Our target is the epsilon subunit of DNA-directed RNA polymerase from Staphylococcus aureus. The site spans the face of several strands and the helices and loops beside them, mixing aromatic rings with charged side chains. The binder is a nanobody, which we follow through a ranked series of variants.

Here is the target: MAVFKVFYQHNRDEVIVRENTQSLYVEAQTEEQVRRYLKDRNFNIEFITKLEGAHLDYEKENSEHFNVEIAK

And here is the starting nanobody: EVQLVESGGGVVQPGGSLRLSCAASGFTDRILEEYWYRQAAGIERELIASIERSGIKLYVKSVKGRFTISRDNSENTMYLQMNSLRAEDTGLYYCATLTYSRETGRTTEHWGQGTLVTVSS

Backbone model:
């Protein structure tokens, strides 16, 4: 299991506006599981990256927005 | 490719202020997050402040309340306002970005070369 940080915008069918990018955190085994977990959210997913090591610790300790969803 | 150039480092007295700049060029539309790191002699580089595209800002406790990260999107420039500087803040300050490449399907961190901040009495 790993924590993935997902960069996305709402409204999958619209043109991406850079300033509207948001992020969320999903715990899953693979990036593909994250995409399947999110498939019905109407997200335009820009990118998914694994969050680990010092970056994971930094966000966990300092972010009020660090809420990990569990994929299944 | 993203390229980063830091500026604004220098020598200041304890209690003083400096403003660091990080000018980005290249494929800046692919920047997901932007960071400031610092490195004192003999110590590992430390992530101290970050800003997401959404504008969410994070700081480690040692700088929270004294340092402020900001970004001017029209100039593709990130700033670090450093107030109430202490001797412990001495070090080499780097900006960095997390960018993505659709060509490789991977994220990459890009780094500036660093700007030196010296806080001395």
């Amino acid at each position: 299991m790993a924590v993935f940080k997902v960069f996305y915008q709402h409204n999958r069918d619209e043109v991406i506006v850079r300033e509207n990018t948001q992020s969320l955190y999903v715990e899953a085994q693979t990036e593909e599981q994250v995409r399947r977990y999110l498939k019905d959210r109407n997200f335009n997913i820009e990118f998914i990256t694994k969050l680990e090591g010092a970056h994971l610790d930094y966000e966990k300790e300092n972010s009020e927005h660090f809420n990990v969803e569990i994929a299944k | 490719e993203v390229q980063l150039v830091e500026s604004g480092g220098g020598v200041v007295q304890p209690g003083g202020s400096l403003r660091l700049s990080c000018a980005a060029s290249g494929f800046t539309d692919r920047i997901l997050e932007e960071y400031w790191y610092r490195q004192a002699a003999g110590i590992e580089r430390e992530l101290i402040a970050s800003i997401e595209r959404s504008g969410i800002k994070l700081y480690v406790k040692s700088v929270k309340g004294r340092f402020t990260i900001s970004r001017d999107n029209s100039e593709n420039t990130m700033y670090l306002q450093m107030n109430s500087l202490r001797a412990e803040d001495t070090g080499l300050y780097y900006c960095a970005t997390l960018t993505y490449s659709r060509e490789t399907g991977r994220t990459t961190e890009h780094w500036g070369q660093g700007t030196l901040v010296t806080v001395s009495s």

All the structures and binding outcomes here are computed predictions, and none has been measured. Numbering runs sequentially along each chain, without an antibody scheme.

On the target's strands, F7 meets binder L32, F47 meets binder Y100 and T107, and K5 forms salt bridges with binder E33 and E52. On the helical side, target H55 meets binder Y35, Y37 and E109, while target Y58 lies among binder L47, S50, L58 and V60. Each step mutates the baseline, meaning the best design so far.

We begin in CDR2 with S54->F and I56->Q, and the predicted effect is negative. The phenylalanine rests against target T21, which serine only grazes, but glutamine gives up most of isoleucine's contact with target H65. Binder E52 also loses its hydrogen bond to target S23. The added ring apparently cannot make up for these losses.

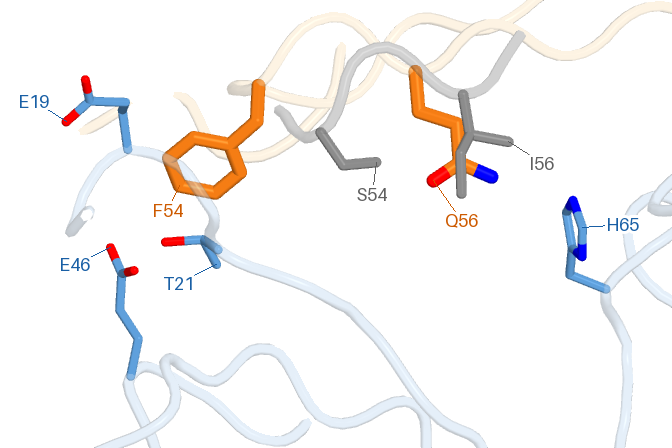
S54->F and I56->Q, with old side chains in gray, new ones in orange, and target E19, T21, E46 and H65 in blue. These views use one predicted model apiece and draw its polar contacts as dashes; the description keeps to bonds found in a majority of the models.

Next come L32->W in CDR1 and R53->E in CDR2, and the modelled interface improves. Where leucine reaches only target F7, the broad tryptophan ring covers F7, E46 and F47. Position 53 trades a hydrogen bond to target T21 and a salt bridge with E46 for a salt bridge with target R18. Wider packing and the new charge pair are both plausible causes. Both mutations enter the baseline.

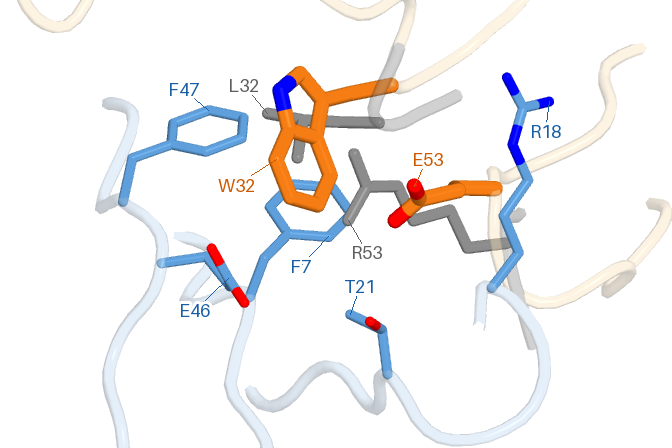
L32->W and R53->E beside target F7, R18, T21, E46 and F47.

With W32->L, E53->R and G105->R, the design comes out behind in the prediction. Leucine lets go of target E46, and R53 puts a positive charge beside target R18 in place of the salt bridge. The new CDR3 arginine only brushes target F47, so undoing the previous pair is the likelier cause.

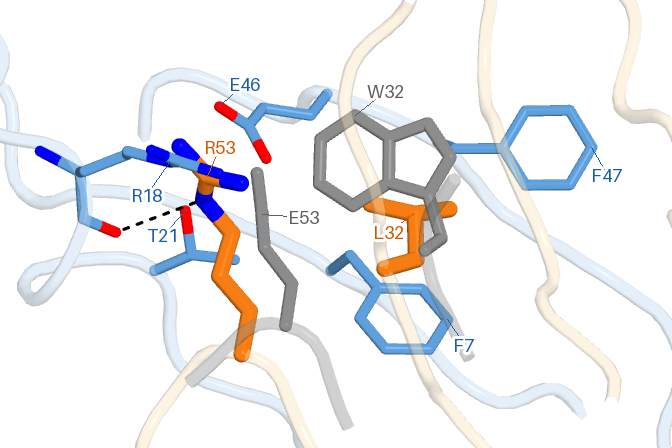
W32->L and E53->R with target F7, R18, T21, E46 and F47.

Pairing W32->L with I56->R is predicted to be strongly deleterious. Isoleucine has no steady partner in this baseline, whereas arginine hydrogen-bonds to target Y25 and S63 and pairs with E59, though close to the positive K5. But leucine loses target E46 and F47, the nanobody shifts, and binder Y35 and Y37 leave target H55. That rearrangement may outweigh the local gains.

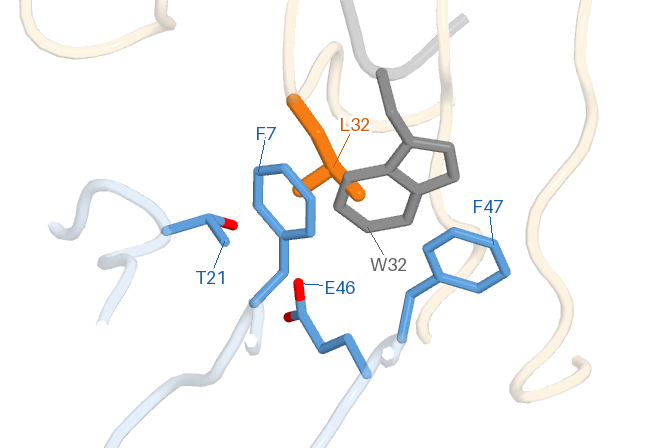
W32->L among target F7, T21, E46 and F47.

Now take E33->L and S50->D, under which the modelled interface deteriorates sharply. Leucine in CDR1 still touches target F7 but cannot replace the salt bridge to K5. Aspartate in CDR2 keeps serine's hydrogen bonds to target Y58, yet brings negative charge near target E59. Either electrostatic change could be costly.

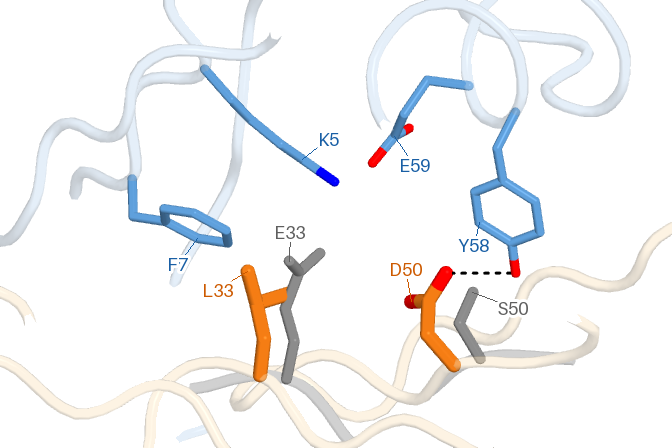
S50->D and E33->L with target K5, F7, Y58 and E59.

The combination of W32->L and T107->G is predicted to be neutral, so the baseline stays. Leucine holds target F7 and F47 without E46, and glycine in CDR3 gives up most of threonine's contact with F47. Meanwhile binder R30 gains a salt bridge to target E19 and a hydrogen bond to T21, which may compensate.

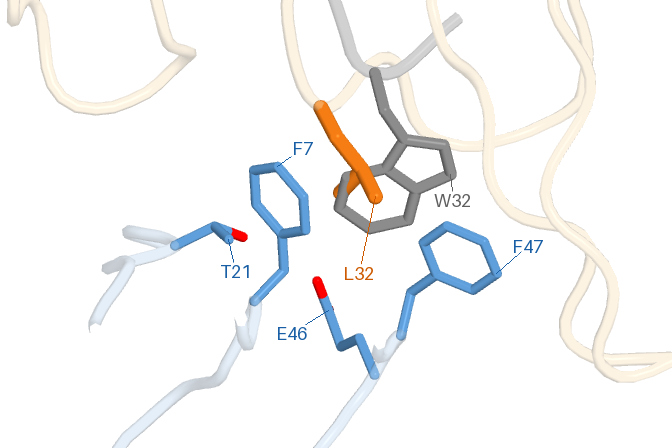
W32->L against target F7, T21, E46 and F47.

In CDR2, E53->Q and Y59->L leave the prediction about level. Glutamine loses the salt bridge to target R18 and finds no lasting replacement, which suggests that this bridge is dispensable. Binder position 59 only skims target Y58 and N62 with either side chain. Neither mutation is kept.

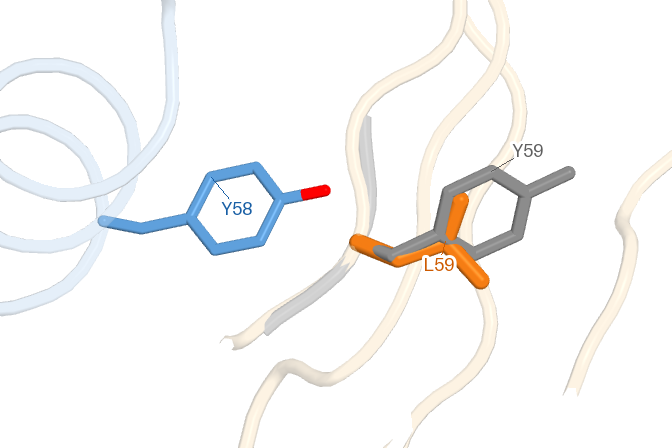
Binder Y59->L next to target Y58.

For W32->L, S54->G and T107->G together, the predicted effect is negligible, and none carries forward. Packing on target E46 and F47 thins at binder positions 32 and 107, while glycine 54, like serine, stays at the fringe near target T21. Binder R30 may again fill in, this time reaching target R18, T21 and E46.

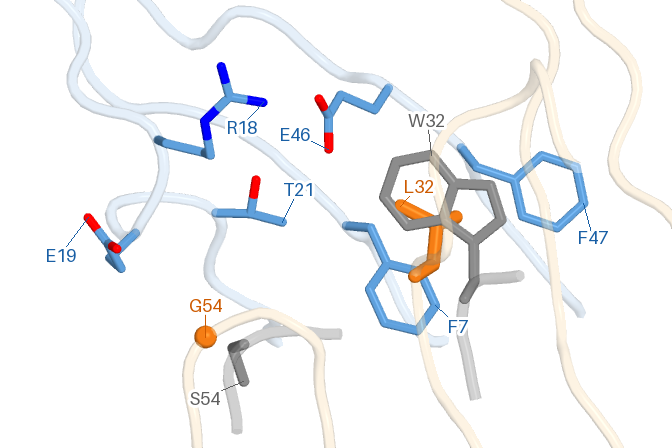
W32->L and S54->G near target F7, R18, E19, T21, E46 and F47.

The step with E33->M, S50->W and E53->L is expected to hurt badly. It removes the charges that pair with target K5 and R18, and puts a bulky ring where a small serine hydrogen-bonds to target Y58. Lost charge pairing and crowding are reasonable suspects, but the nanobody cannot be placed reliably, so its new contacts are unknown.

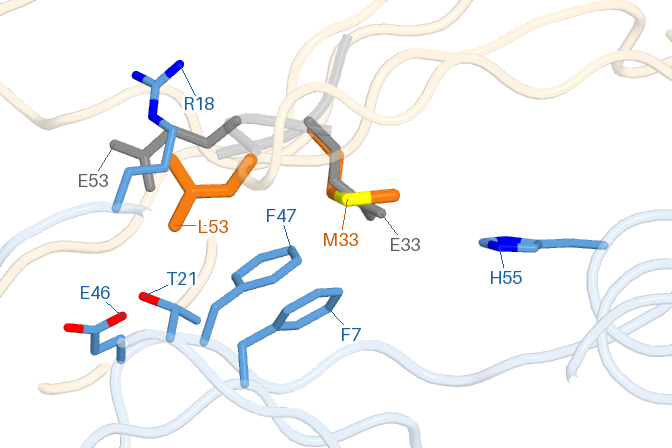
E33->M and E53->L, with the old binder laid onto the new pose, near target F7, R18, T21, E46, F47 and H55.

A variant carrying W32->L, S54->N and Y100->V comes out behind in the prediction. Asparagine adds a hydrogen bond to the backbone of target T21, and valine in CDR3 meets target F47 as tyrosine does. However, leucine loses target E46, binder E33 leaves target F7, binder T107 leaves F47, and the bridge to target R18 opens. The cost may be cumulative.

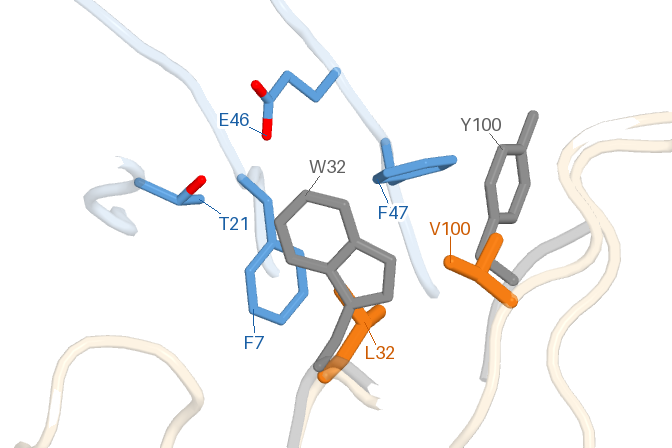
W32->L and Y100->V with target F7, T21, E46 and F47.

At neighbouring CDR1 positions, W32->P and E33->Q have a negative predicted effect. Proline retains target F7 and F47 but not E46. Glutamine is close to glutamate in shape and still hydrogen-bonds to target K5, but it has no charge for a salt bridge. That hints that the charge matters, although the proline prevents a clean comparison.

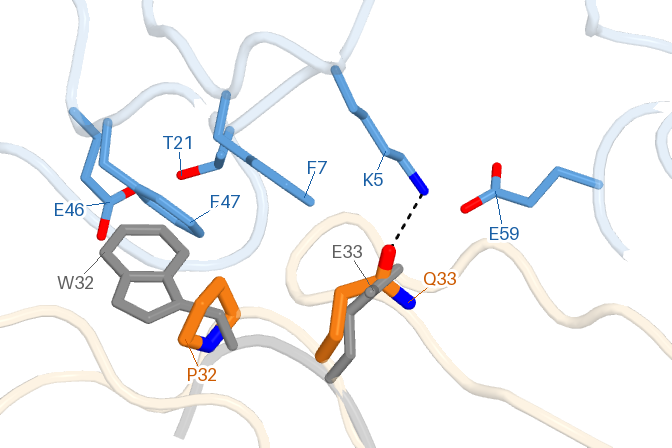
W32->P and E33->Q beside target K5, F7, T21, E46, F47 and E59.

With W32->M and E33->Y, the modelled interface deteriorates greatly. Methionine keeps only target F47. Tyrosine replaces the salt bridge with hydrogen bonds to target K5 and E59 and extends to H55, while binder Y35 and Y37 lose their hold on that histidine. The larger ring may be displacing its own neighbours.

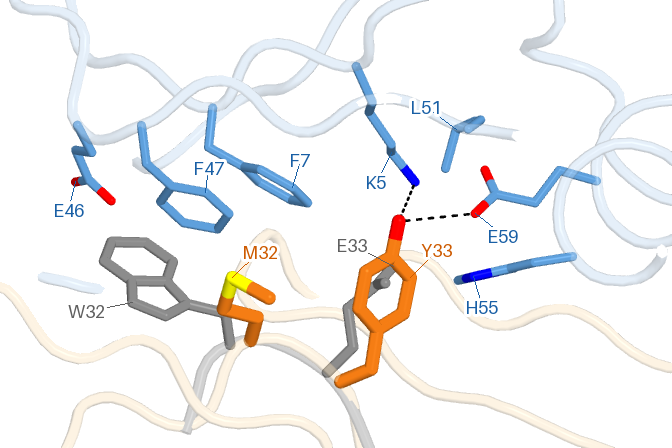
E33->Y and W32->M among target K5, F7, E46, F47, H55 and E59.

Together, E53->R, S54->G and Y100->V are predicted to be neutral, leaving the baseline unchanged. The bridge to target R18 disappears, positions 53 and 54 merely graze target T21, and valine preserves the contact with target F47. A small hydrophobic side chain seems sufficient at position 100 in this setting.

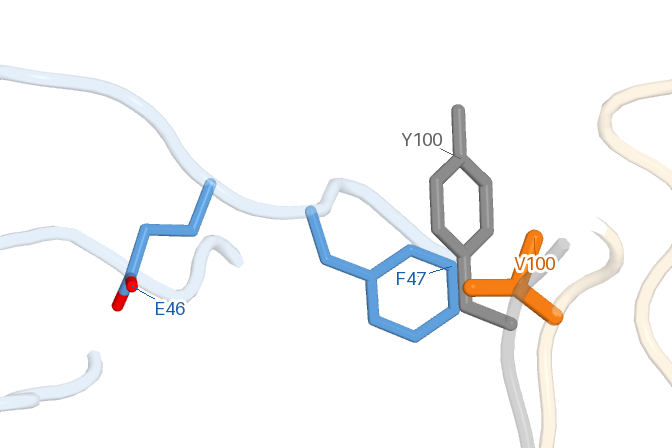
Y100->V beside target E46 and F47.

Combining E53->R with I56->R is expected to help slightly. Position 53 gives up target R18 and has no steady partner. Arginine 56, unlike the isoleucine, reaches across to hydrogen-bond with target S23, Y25 and S63 and lie against H65, despite the nearby positive charge of K5. These bonds plausibly supply the gain. The same arginine fares poorly alongside W32->L, so its value appears to depend on its companions. Both mutations join the baseline.

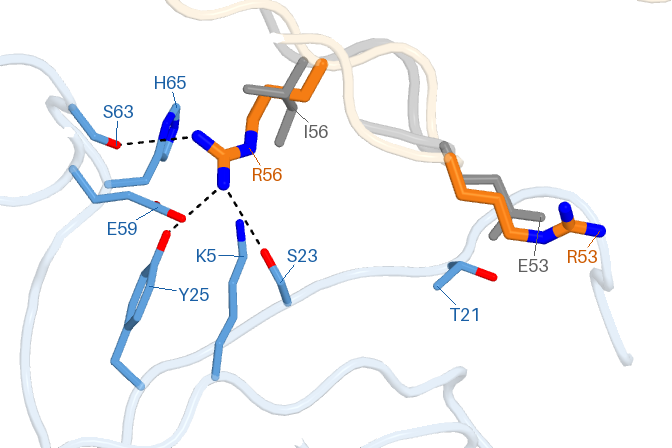
I56->R and E53->R with target K5, T21, S23, Y25, E59, S63 and H65.

From there, W32->P and T99->A are predicted to be deleterious. Proline again lacks tryptophan's reach to target E46, binder Y35 loses target H55, and binder R30 moves beside the like-charged target R18. In CDR3, threonine 99 has no steady target contact and alanine scarcely reaches F47, so any effect there may act through loop shape.

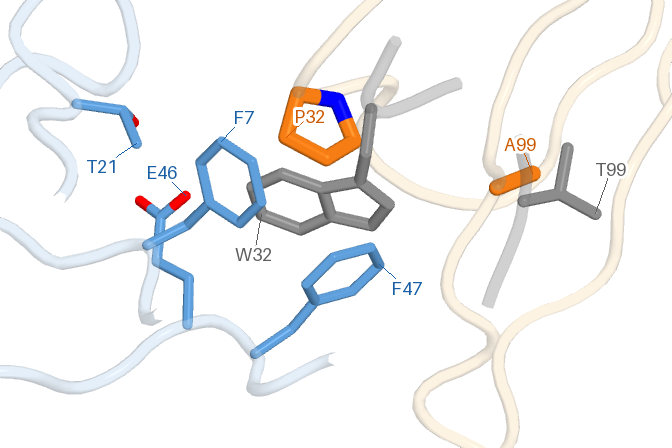
W32->P and T99->A near target F7, T21, E46 and F47.

With S54->G, L58->I and Y100->V, the design comes out slightly ahead in the prediction. Isoleucine in CDR2 keeps leucine's backbone hydrogen bond to target Y58 and its packing against Y58, E59, N62 and S63. Valine still meets target F47, and glycine stays peripheral. Binder R56 gains a hydrogen bond to the backbone of target S23, but some packing elsewhere is lost, so the contacts do not clearly explain the gain. All three mutations carry forward.

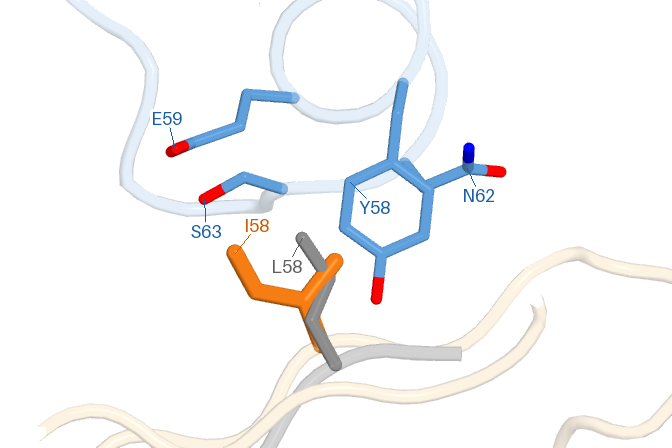
Binder L58->I against target Y58, E59, N62 and S63.

Applying W32->P and I58->L makes little difference to the prediction, and the baseline stands. Position 58 keeps the same partners, while proline holds target F7 and F47 and loses E46. New packing of binder R30 on target F47 and binder L47 on target H55 may offset this and other lost contacts.

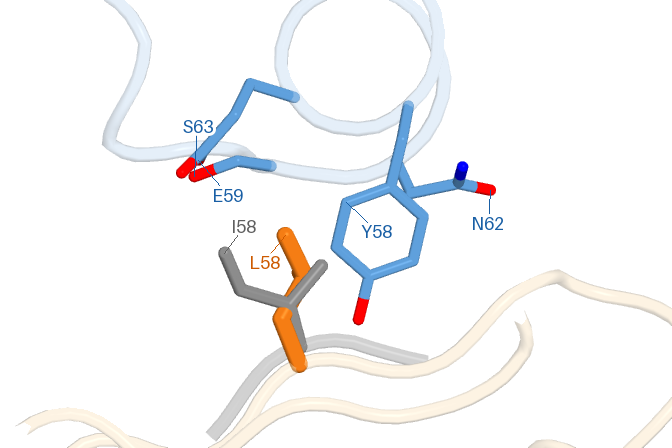
Binder I58->L with target Y58, E59, N62 and S63.

The best design overall therefore differs from the start by L32->W, S54->G, I56->R, L58->I and Y100->V. It comes out far ahead of the start in the prediction, with a confidently modelled interface.

Here is its sequence: EVQLVESGGGVVQPGGSLRLSCAASGFTDRIWEEYWYRQAAGIERELIASIERGGRKIYVKSVKGRFTISRDNSENTMYLQMNSLRAEDTGLYYCATLTVSRETGRTTEHWGQGTLVTVSS

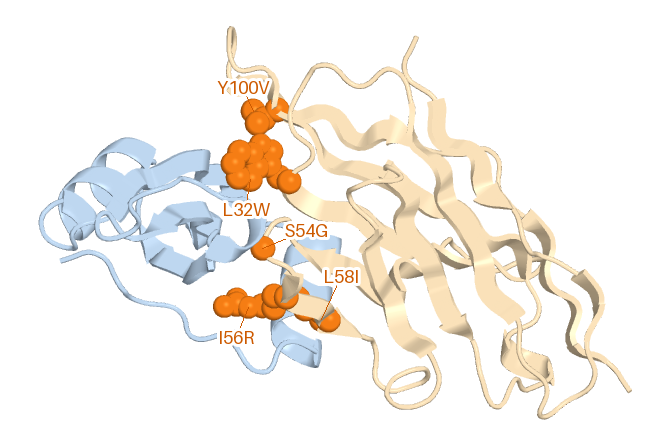
The whole final complex, with the target in pale blue, the binder in pale orange, and side chains that differ from the start as orange spheres.

So what does this target want from a binder? Over target F7 and F47, the predictions favor hydrophobic cover. Tryptophan at binder position 32 spans both rings and E46, although smaller residues are tolerated in some combinations, and valine suffices at 100. Around target K5, the favored design keeps binder E33 and E52. Every variant replacing E33 falls behind, though each also carries another mutation.

Along target Y58, the predictions favor a small serine at binder position 50 and a branched hydrophobic residue at 58. Arginine at 56 can reach the polar groups around target S23, with a modest predicted benefit in the company of binder W32 and R53. Positions 53 and 54 appear more forgiving, and a salt bridge to target R18 seems optional.

The changes to avoid are removing the charge at binder position 33, especially while adding bulk or negative charge at 50, and anything that pulls both binder Y35 and Y37 away from target H55. In these predictions, new hydrogen bonds do not make up for losing that surrounding fit.